# Swapping residues in a nanobody against a nucleotidyl transferase domain

The target is a polymerase nucleotidyl transferase domain-containing protein from Candidatus Uhrbacteria, possibly just one domain of it. Its site spans a loop from P15 to S18, nearby I43, and a stretch of the chain that runs through a helix into a strand.

Target sequence: MTRALLEQVRNLQIPLGSYVLFGSAPMGVRGMREIKGVDIVVIPEVFEDFKKKPDWVFEIKPNGSECLRQGSLEMFHGWWPGEWDVAKLIAEADLLEGLPFVRLEEVKRWKQMRNSDKDKVDLQLIASYQGL

Starting nanobody: QVQLQESGGGLVQAGGSLRLSCAASGSLSNVLLRGWYRQAPGKEREFVAAIFSTGITAYADSVKGRFTISRDNAKNTVYLQMNSLKPEDTAVYYCAVRKLTDSNTAYWGQGTQVTVSS

Computed backbone of the complex, before any changes:
Amino acid sequence: MTRALLEQVRNLQIPLGSYVLFGSAPMGVRGMREIKGVDIVVIPEVFEDFKKKPDWVFEIKPNGSECLRQGSLEMFHGWWPGEWDVAKLIAEADLLEGLPFVRLEEVKRWKQMRNSDKDKVDLQLIASYQGL
Amino acid sequence: QVQLQESGGGLVQAGGSLRLSCAASGSLSNVLLRGWYRQAPGKEREFVAAIFSTGITAYADSVKGRFTISRDNAKNTVYLQMNSLKPEDTAVYYCAVRKLTDSNTAYWGQGTQVTVSS
């Protein structure tokens, strides 16, 4: 499941430097757990280009965030909660299997801020992976 | 191995401009990006700007609109044009190269001091 989702992202052929994979995908690529979807954070130009595509459905999330959806793929031009510099996330991304992932430290910081029950479980998985 | 040498730092008045250069030598295959970071005293090194192998540029929010990154592939050199400088831009500026490898190999220069006086 995780590998098939990552192949779907690869097939989008979004140029390196214009996107980064956030959410649970940085955990999924490292085998910490399976993921059911991929969150793609993009520069505004890419978001506007994809918004024009008929197989990408525009949605506004309950928190007001703009999202484009294609099946199990979601695309954003920002991230929440907290303040996130998308350009920095992209420039500092971990390149794994040819795809850019938000650094695990940033995923940890995000989950600590959101602090849902699922995030608490994920934080334990991250700690075990880092040997902490 | 990649060797990086920064130049062009110095003292400048607020509102002024500087152009930093970063010459690279050694193994320059499979570059993902070339970029600039900076570190002010007592602070962590922070991202400033990058240019990816795709040609896409990225800028930290604090410098967007004032700084421009560019490259000259024939000279293996990257430039940072810094305009409208502020005292807050005072830092040691480091150039960096990141390669496409899964090891996330990063190479750093020795740094060049930029000081912006009011």

Residues are numbered sequentially along each chain, without an antibody numbering scheme. All structures and binding effects here are computed, and only experiments could confirm them. Every swap is in the nanobody, and each mutant is compared with the parent sequence, the best design up to that point.

## L100R

Is the L100R mutant predicted to bind more strongly or more weakly than the parent sequence?

More strongly. Position 100, in CDR3, rests against target L95 as either leucine or arginine. Arginine's long aliphatic stem can cover a hydrophobic neighbor while its charged tip stays in water, though the unchanged contact does not explain the gain. R100 is carried forward.

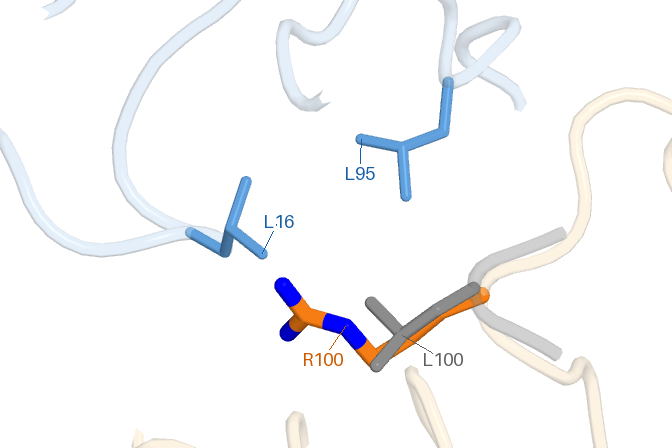
L100R beside target L16 and L95, with the old side chain in gray, the new one in orange and target residues in blue. Each close-up shows one of several predicted models, with close polar atoms joined by dashes; the text follows the consensus of the predictions, so the two can differ.

## T54I and D102S

Would you agree that T54I with D102S makes a better predicted binder?

No, it is predicted to bind far worse. In the parent sequence, T54 in CDR2 touches target L16 and hydrogen-bonds to its backbone, while D102 in CDR3 has no lasting partner. The mutant cannot be placed reliably on the target. Isoleucine lacks threonine's hydroxyl, so a lost hydrogen bond is a plausible cause, but the swaps are not tested separately.

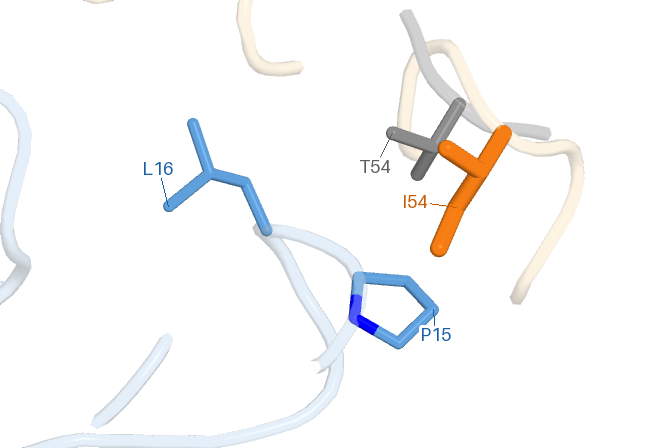
T54I with target P15 and L16.

## F52L and R100D

If I introduce F52L and R100D, does predicted binding go down?

Yes, it drops sharply. The ring of F52 in CDR2 lies across target L16, G17, I90 and A91, bridging loop and helix. Leucine offers less surface for that job, and aspartate at 100 lacks the long stem that meets target L95. Either could matter, and no dependable complex emerges to tell them apart.

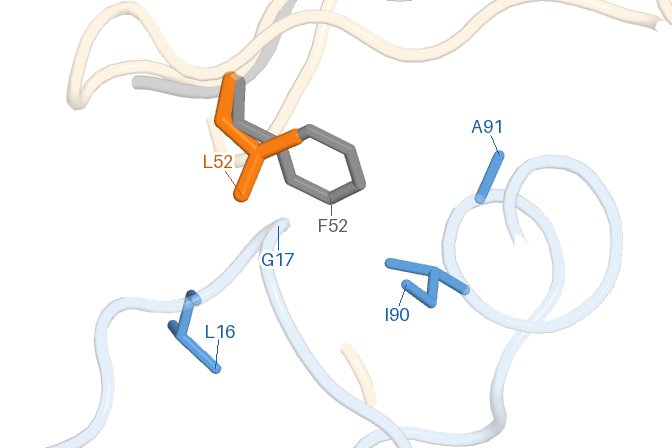
F52L, laid onto the parent's pose, with target L16, G17, I90 and A91.

## I56T and N104R

Is predicted binding up, down or flat after I56T and N104R?

Down. I56 in CDR2 covers target P15, G17 and S18, whereas the smaller threonine reaches only G17. In CDR3, N104 hydrogen-bonds to target D94. Arginine there forms salt bridges with target D94 and E105 and bonds to the backbone of L132, but also approaches the target's positive R30. The nanobody's S103 gains a backbone bond to target L95 too. Lost loop coverage or charge repulsion may outweigh these additions.

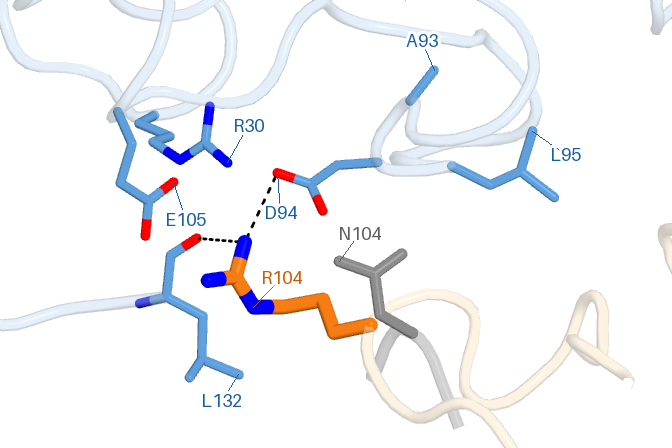
N104R among target R30, D94, E105 and L132.

## R100E, D102N and N104G

Do R100E, D102N and N104G undermine the parent's predicted hold on the target?

Yes, severely. E100 still lies against target L95, and N102 only grazes target L95, L96 and E97. Glycine at 104 gives up the hydrogen bond to target D94 and may loosen CDR3. Reversing the charge at 100 could also be costly near the target's acidic D94 and E97, but no single swap can be blamed.

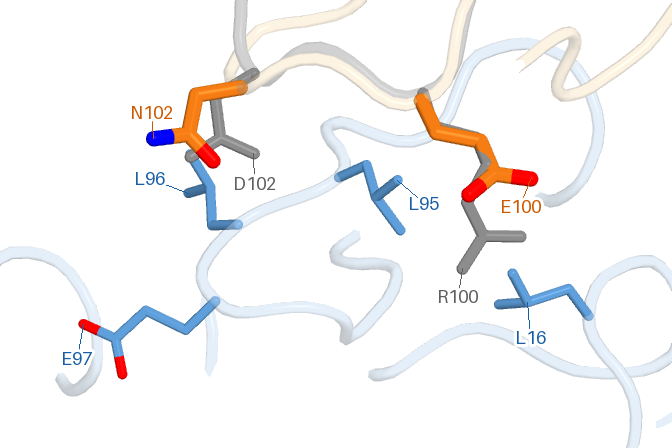
D102N and R100E near target L95, L96 and E97.

## I56L and Y59E

Should I56L with Y59E go into an affinity-maturation round?

No, the pair is predicted to weaken binding. L56 keeps target G17 and S18 but loses P15, and the nanobody's F52 and T54 both lose their packing against target L16. Position 59 in CDR2 only skims target D85 and A87 either way. Leucine's different branching may unsettle CDR2, or the new glutamate may be unwelcome near the acidic D85.

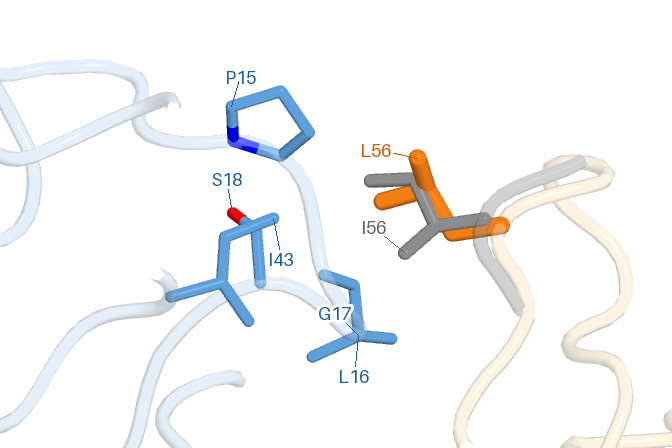
I56L beside target P15, G17 and S18.

## D102Q

Is the D102Q mutant a stronger or weaker binder in the prediction?

Weaker. Glutamine reaches target L96, where aspartate had no regular contact, but the nanobody's F52 loses touch with target A91. A gain at the edge may come at the price of a less favorable fit in the center.

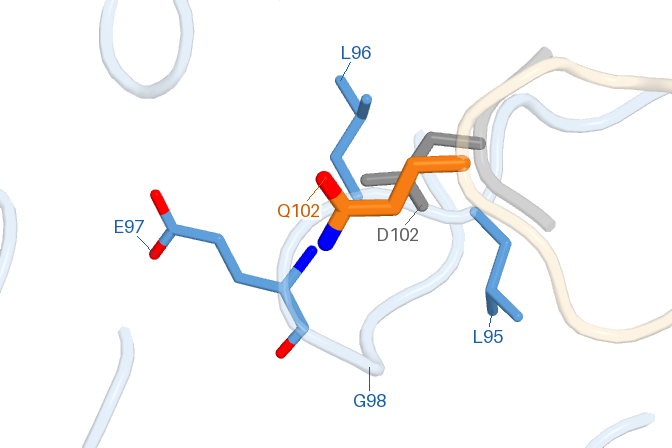
D102Q near target L95, L96 and E97.

## I56M

Is it fair to say that I56M improves predicted binding?

No, the mutant is predicted to bind much worse. Isoleucine fits against target P15, G17 and S18, while with methionine the model finds no trustworthy binding mode. Both are hydrophobic, which suggests that shape matters here: a flexible, unbranched chain seems a poor substitute for a compact, branched one.

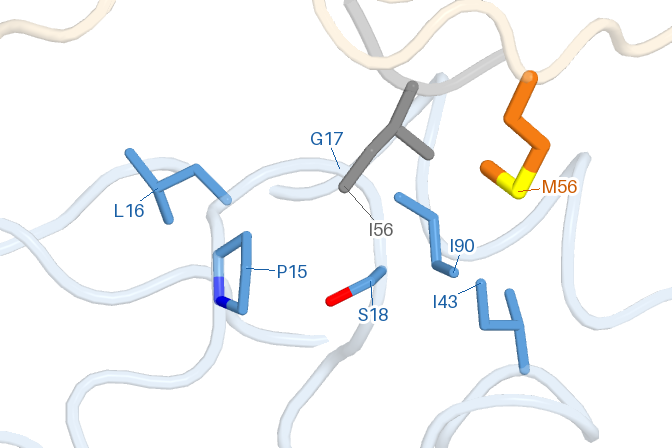
I56M with target P15, G17, S18 and I43.

## I56Y

So if I introduce I56Y instead, does predicted binding fall?

Yes, steeply. Again the nanobody has no convincing position on the target, and the large tyrosine ring may not fit where isoleucine meets the loop around target G17. Threonine, leucine, methionine and tyrosine all appear in poorer mutants, though only the last two are tested alone.

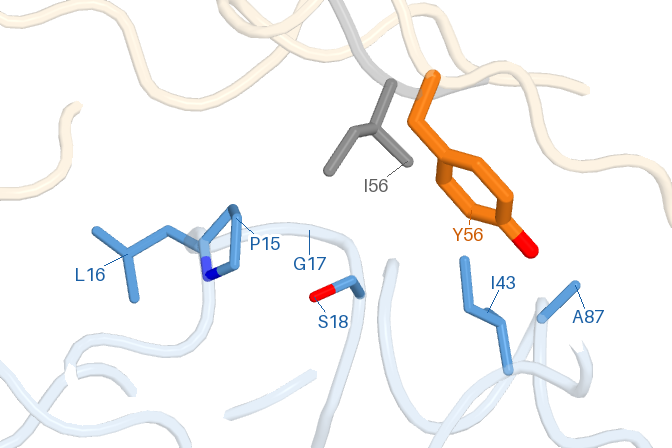
I56Y with target P15, G17, S18 and A87.

## R98M

Up, down or flat: where does R98M take predicted binding?

Far down. R98 in CDR3 hydrogen-bonds to the backbone of target A91 and A93, where the helix ends. Carbonyl oxygens exposed at a helix end are good partners for arginine. Methionine keeps a long chain but cannot donate such bonds, which probably explains why the modelled complex becomes uncertain.

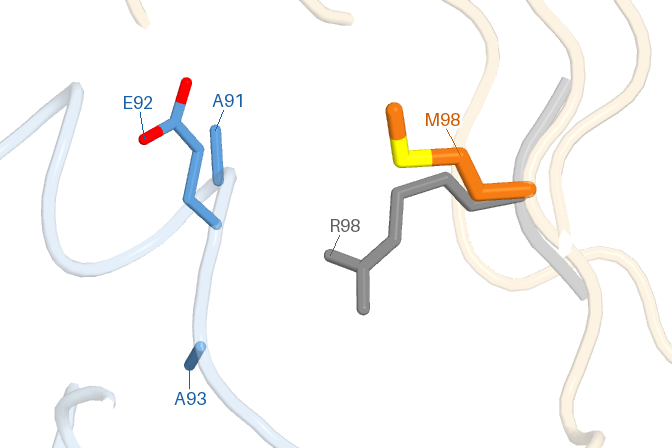
R98M, laid onto the parent's pose, with target A91, E92 and A93.

## L32Y and D102N

Do L32Y and D102N undercut what the parent sequence is predicted to do well?

No, they are predicted to build on it. L32 in CDR1 only brushes target L16, but tyrosine settles against L16 and L95 and hydrogen-bonds to the backbone of target I90. N102 adds a bond to the backbone of target E97, and N104 now touches target L95. In exchange, the nanobody's F52, I56 and R100 lose contact with target L16, P15 and L95, respectively.

The new backbone bonds may account for the gain, but neither swap earns the credit alone, and D102N also appeared in a much poorer mutant. Both are carried forward.

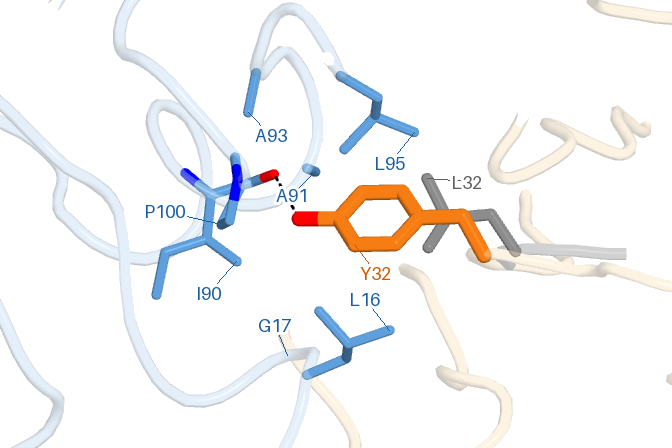
L32Y with target L16, I90 and L95.

## Y32L, T54N and A58L

Do Y32L, T54N and A58L belong in an affinity-maturation round?

Yes, together they are predicted to boost binding. In CDR2, A58 hardly reaches target A87, whereas leucine fills in against A87, I90 and A91, a hydrophobic face of the helix. N54 keeps the bond to the backbone of target L16 but gives up threonine's packing against P15 and L16.

Returning to leucine at 32 forfeits the bond to target I90 and leaves only glancing contact with L16 and L95. The nanobody's F52 also loses target A91, I56 loses S18, and N102 loses its bond to E97. L58 is a plausible source of the gain, though it is never isolated. This mutant becomes the parent sequence.

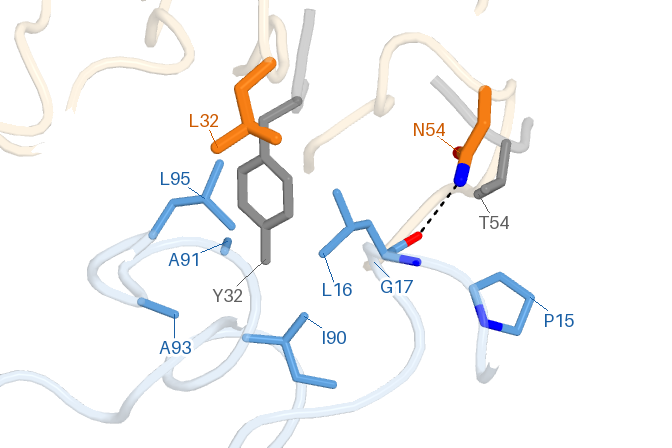
Y32L and T54N with target P15, L16, I90 and L95.

## N54M, Y59K and N104Y

With N54M, Y59K and N104Y, is the predicted binder stronger or weaker?

Much weaker. M54 loses the bond to the backbone of target L16 and finds no replacement. Position 59 stays marginal to target D85 and A87, as does position 104 to target D94. The clearest change is therefore at 54, echoing the T54I mutant, although the other swaps may contribute.

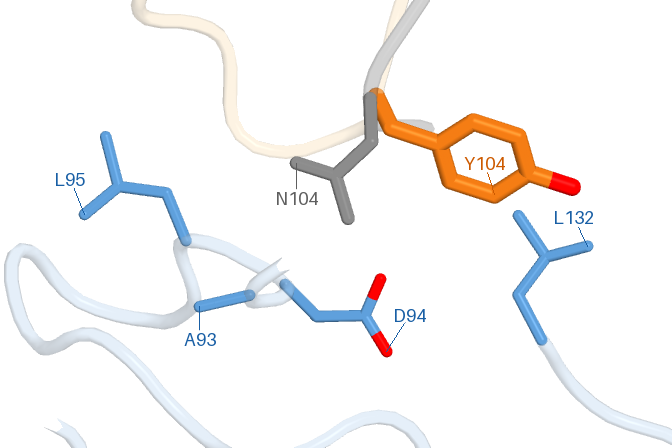
N104Y near target D94, L95 and L132.

## L33D, F52L and R100L

Would you agree that L33D, F52L and R100L make a better predicted binder?

No, a far worse one, whose placement on the target is unreliable. L33 in CDR1 sits against target A91, a nonpolar spot ill suited to aspartate's charge. F52L removes the ring from target L16 and G17, and R100L undoes the earlier favorable swap beside target L95. All three could play a part.

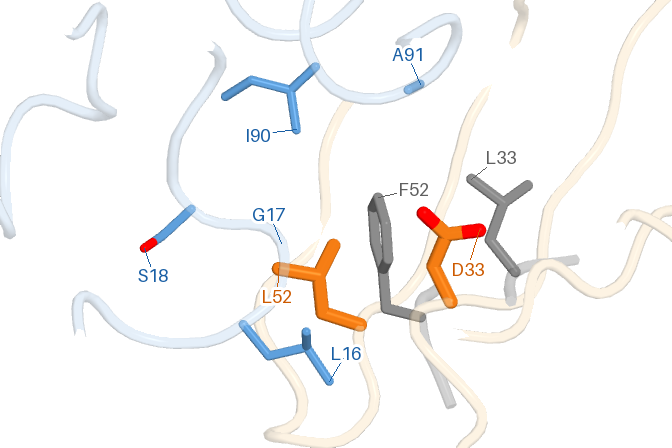
F52L and L33D with target L16, G17, I90 and A91.

## F52L and N104F

If I pair F52L with N104F, does predicted binding go down?

Yes, by a wide margin, and the modelling settles on no clear complex. N104 has only slight contact with target D94, an acidic residue with little to offer phenylalanine. F52, against target L16 and G17, is the likelier loss: every mutant carrying F52L fares badly, though always alongside other swaps.

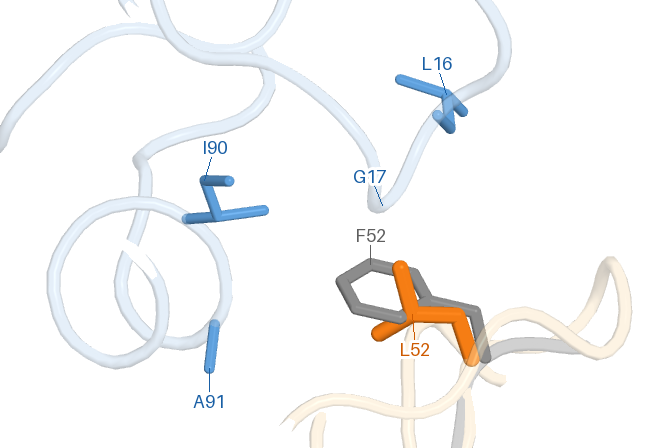
F52L, laid onto the parent's pose, near target L16 and G17.

## L33H, N54D and L58F

Does predicted binding go up, go down or stay flat with L33H, N54D and L58F?

It goes far down, leaving no credible arrangement to inspect. Histidine puts a polar ring where L33 meets target A91. Aspartate, unlike asparagine, cannot donate a side-chain hydrogen bond to the backbone of target L16. Phenylalanine may crowd the space L58 fills against target A87, I90 and A91. Their separate effects are unknown.

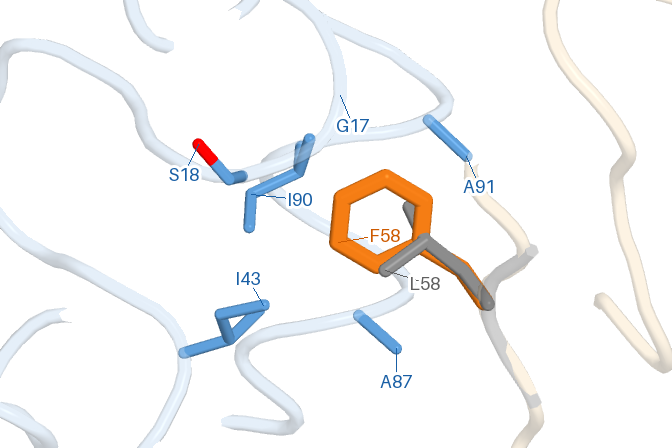
L58F, laid onto the parent's pose, with target A87, I90 and A91.

## The resulting design

The best design is the one reached through Y32L, T54N and A58L. It differs from the start by T54N, A58L, L100R and D102N, and is predicted to bind far better, with a confidently modelled interface.

Final nanobody: QVQLQESGGGLVQAGGSLRLSCAASGSLSNVLLRGWYRQAPGKEREFVAAIFSNGITLYADSVKGRFTISRDNAKNTVYLQMNSLKPEDTAVYYCAVRKRTNSNTAYWGQGTQVTVSS

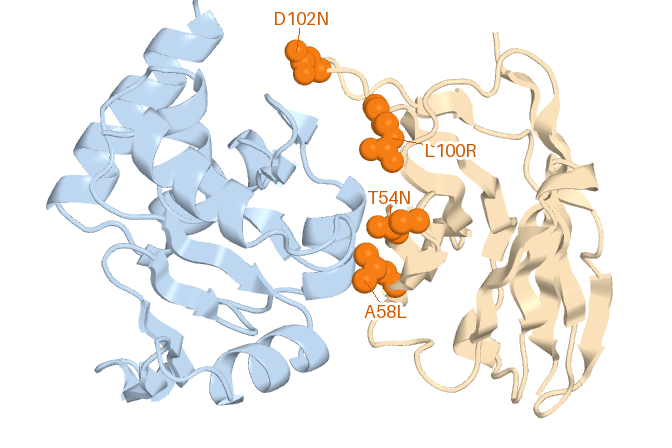
The whole final complex, with the target in pale blue, the nanobody in pale orange and side chains that differ from the start as orange spheres.

## What does this target want from a binder?

The predictions favor hydrophobic cover for the target's helix, supplied by the nanobody's L33, L58 and framework F47 around target A87, I90 and A91. Against the target's L16 and G17 loop, they favor an aromatic ring at 52, isoleucine at 56, and a small hydrogen-bond donor such as asparagine or threonine at 54.

In CDR3, they favor arginine at 98 for the backbone of target A91 and A93, and arginine over leucine at 100, beside target L95. Framework Y37 and D61 hydrogen-bond to target E92 and D85, but neither is varied. Position 32 appears to accept leucine or tyrosine, and the value of N102 on its own is unresolved.

The clearest things to avoid are methionine or tyrosine at 56, methionine at 98 and, less severely, glutamine at 102. Combined swaps also argue against leucine at 52, acidic residues at 100, polar residues at 33 and losing the donor at 54. Extra contacts at the rim do not by themselves improve predicted binding, and seem a poor trade when the central fit suffers.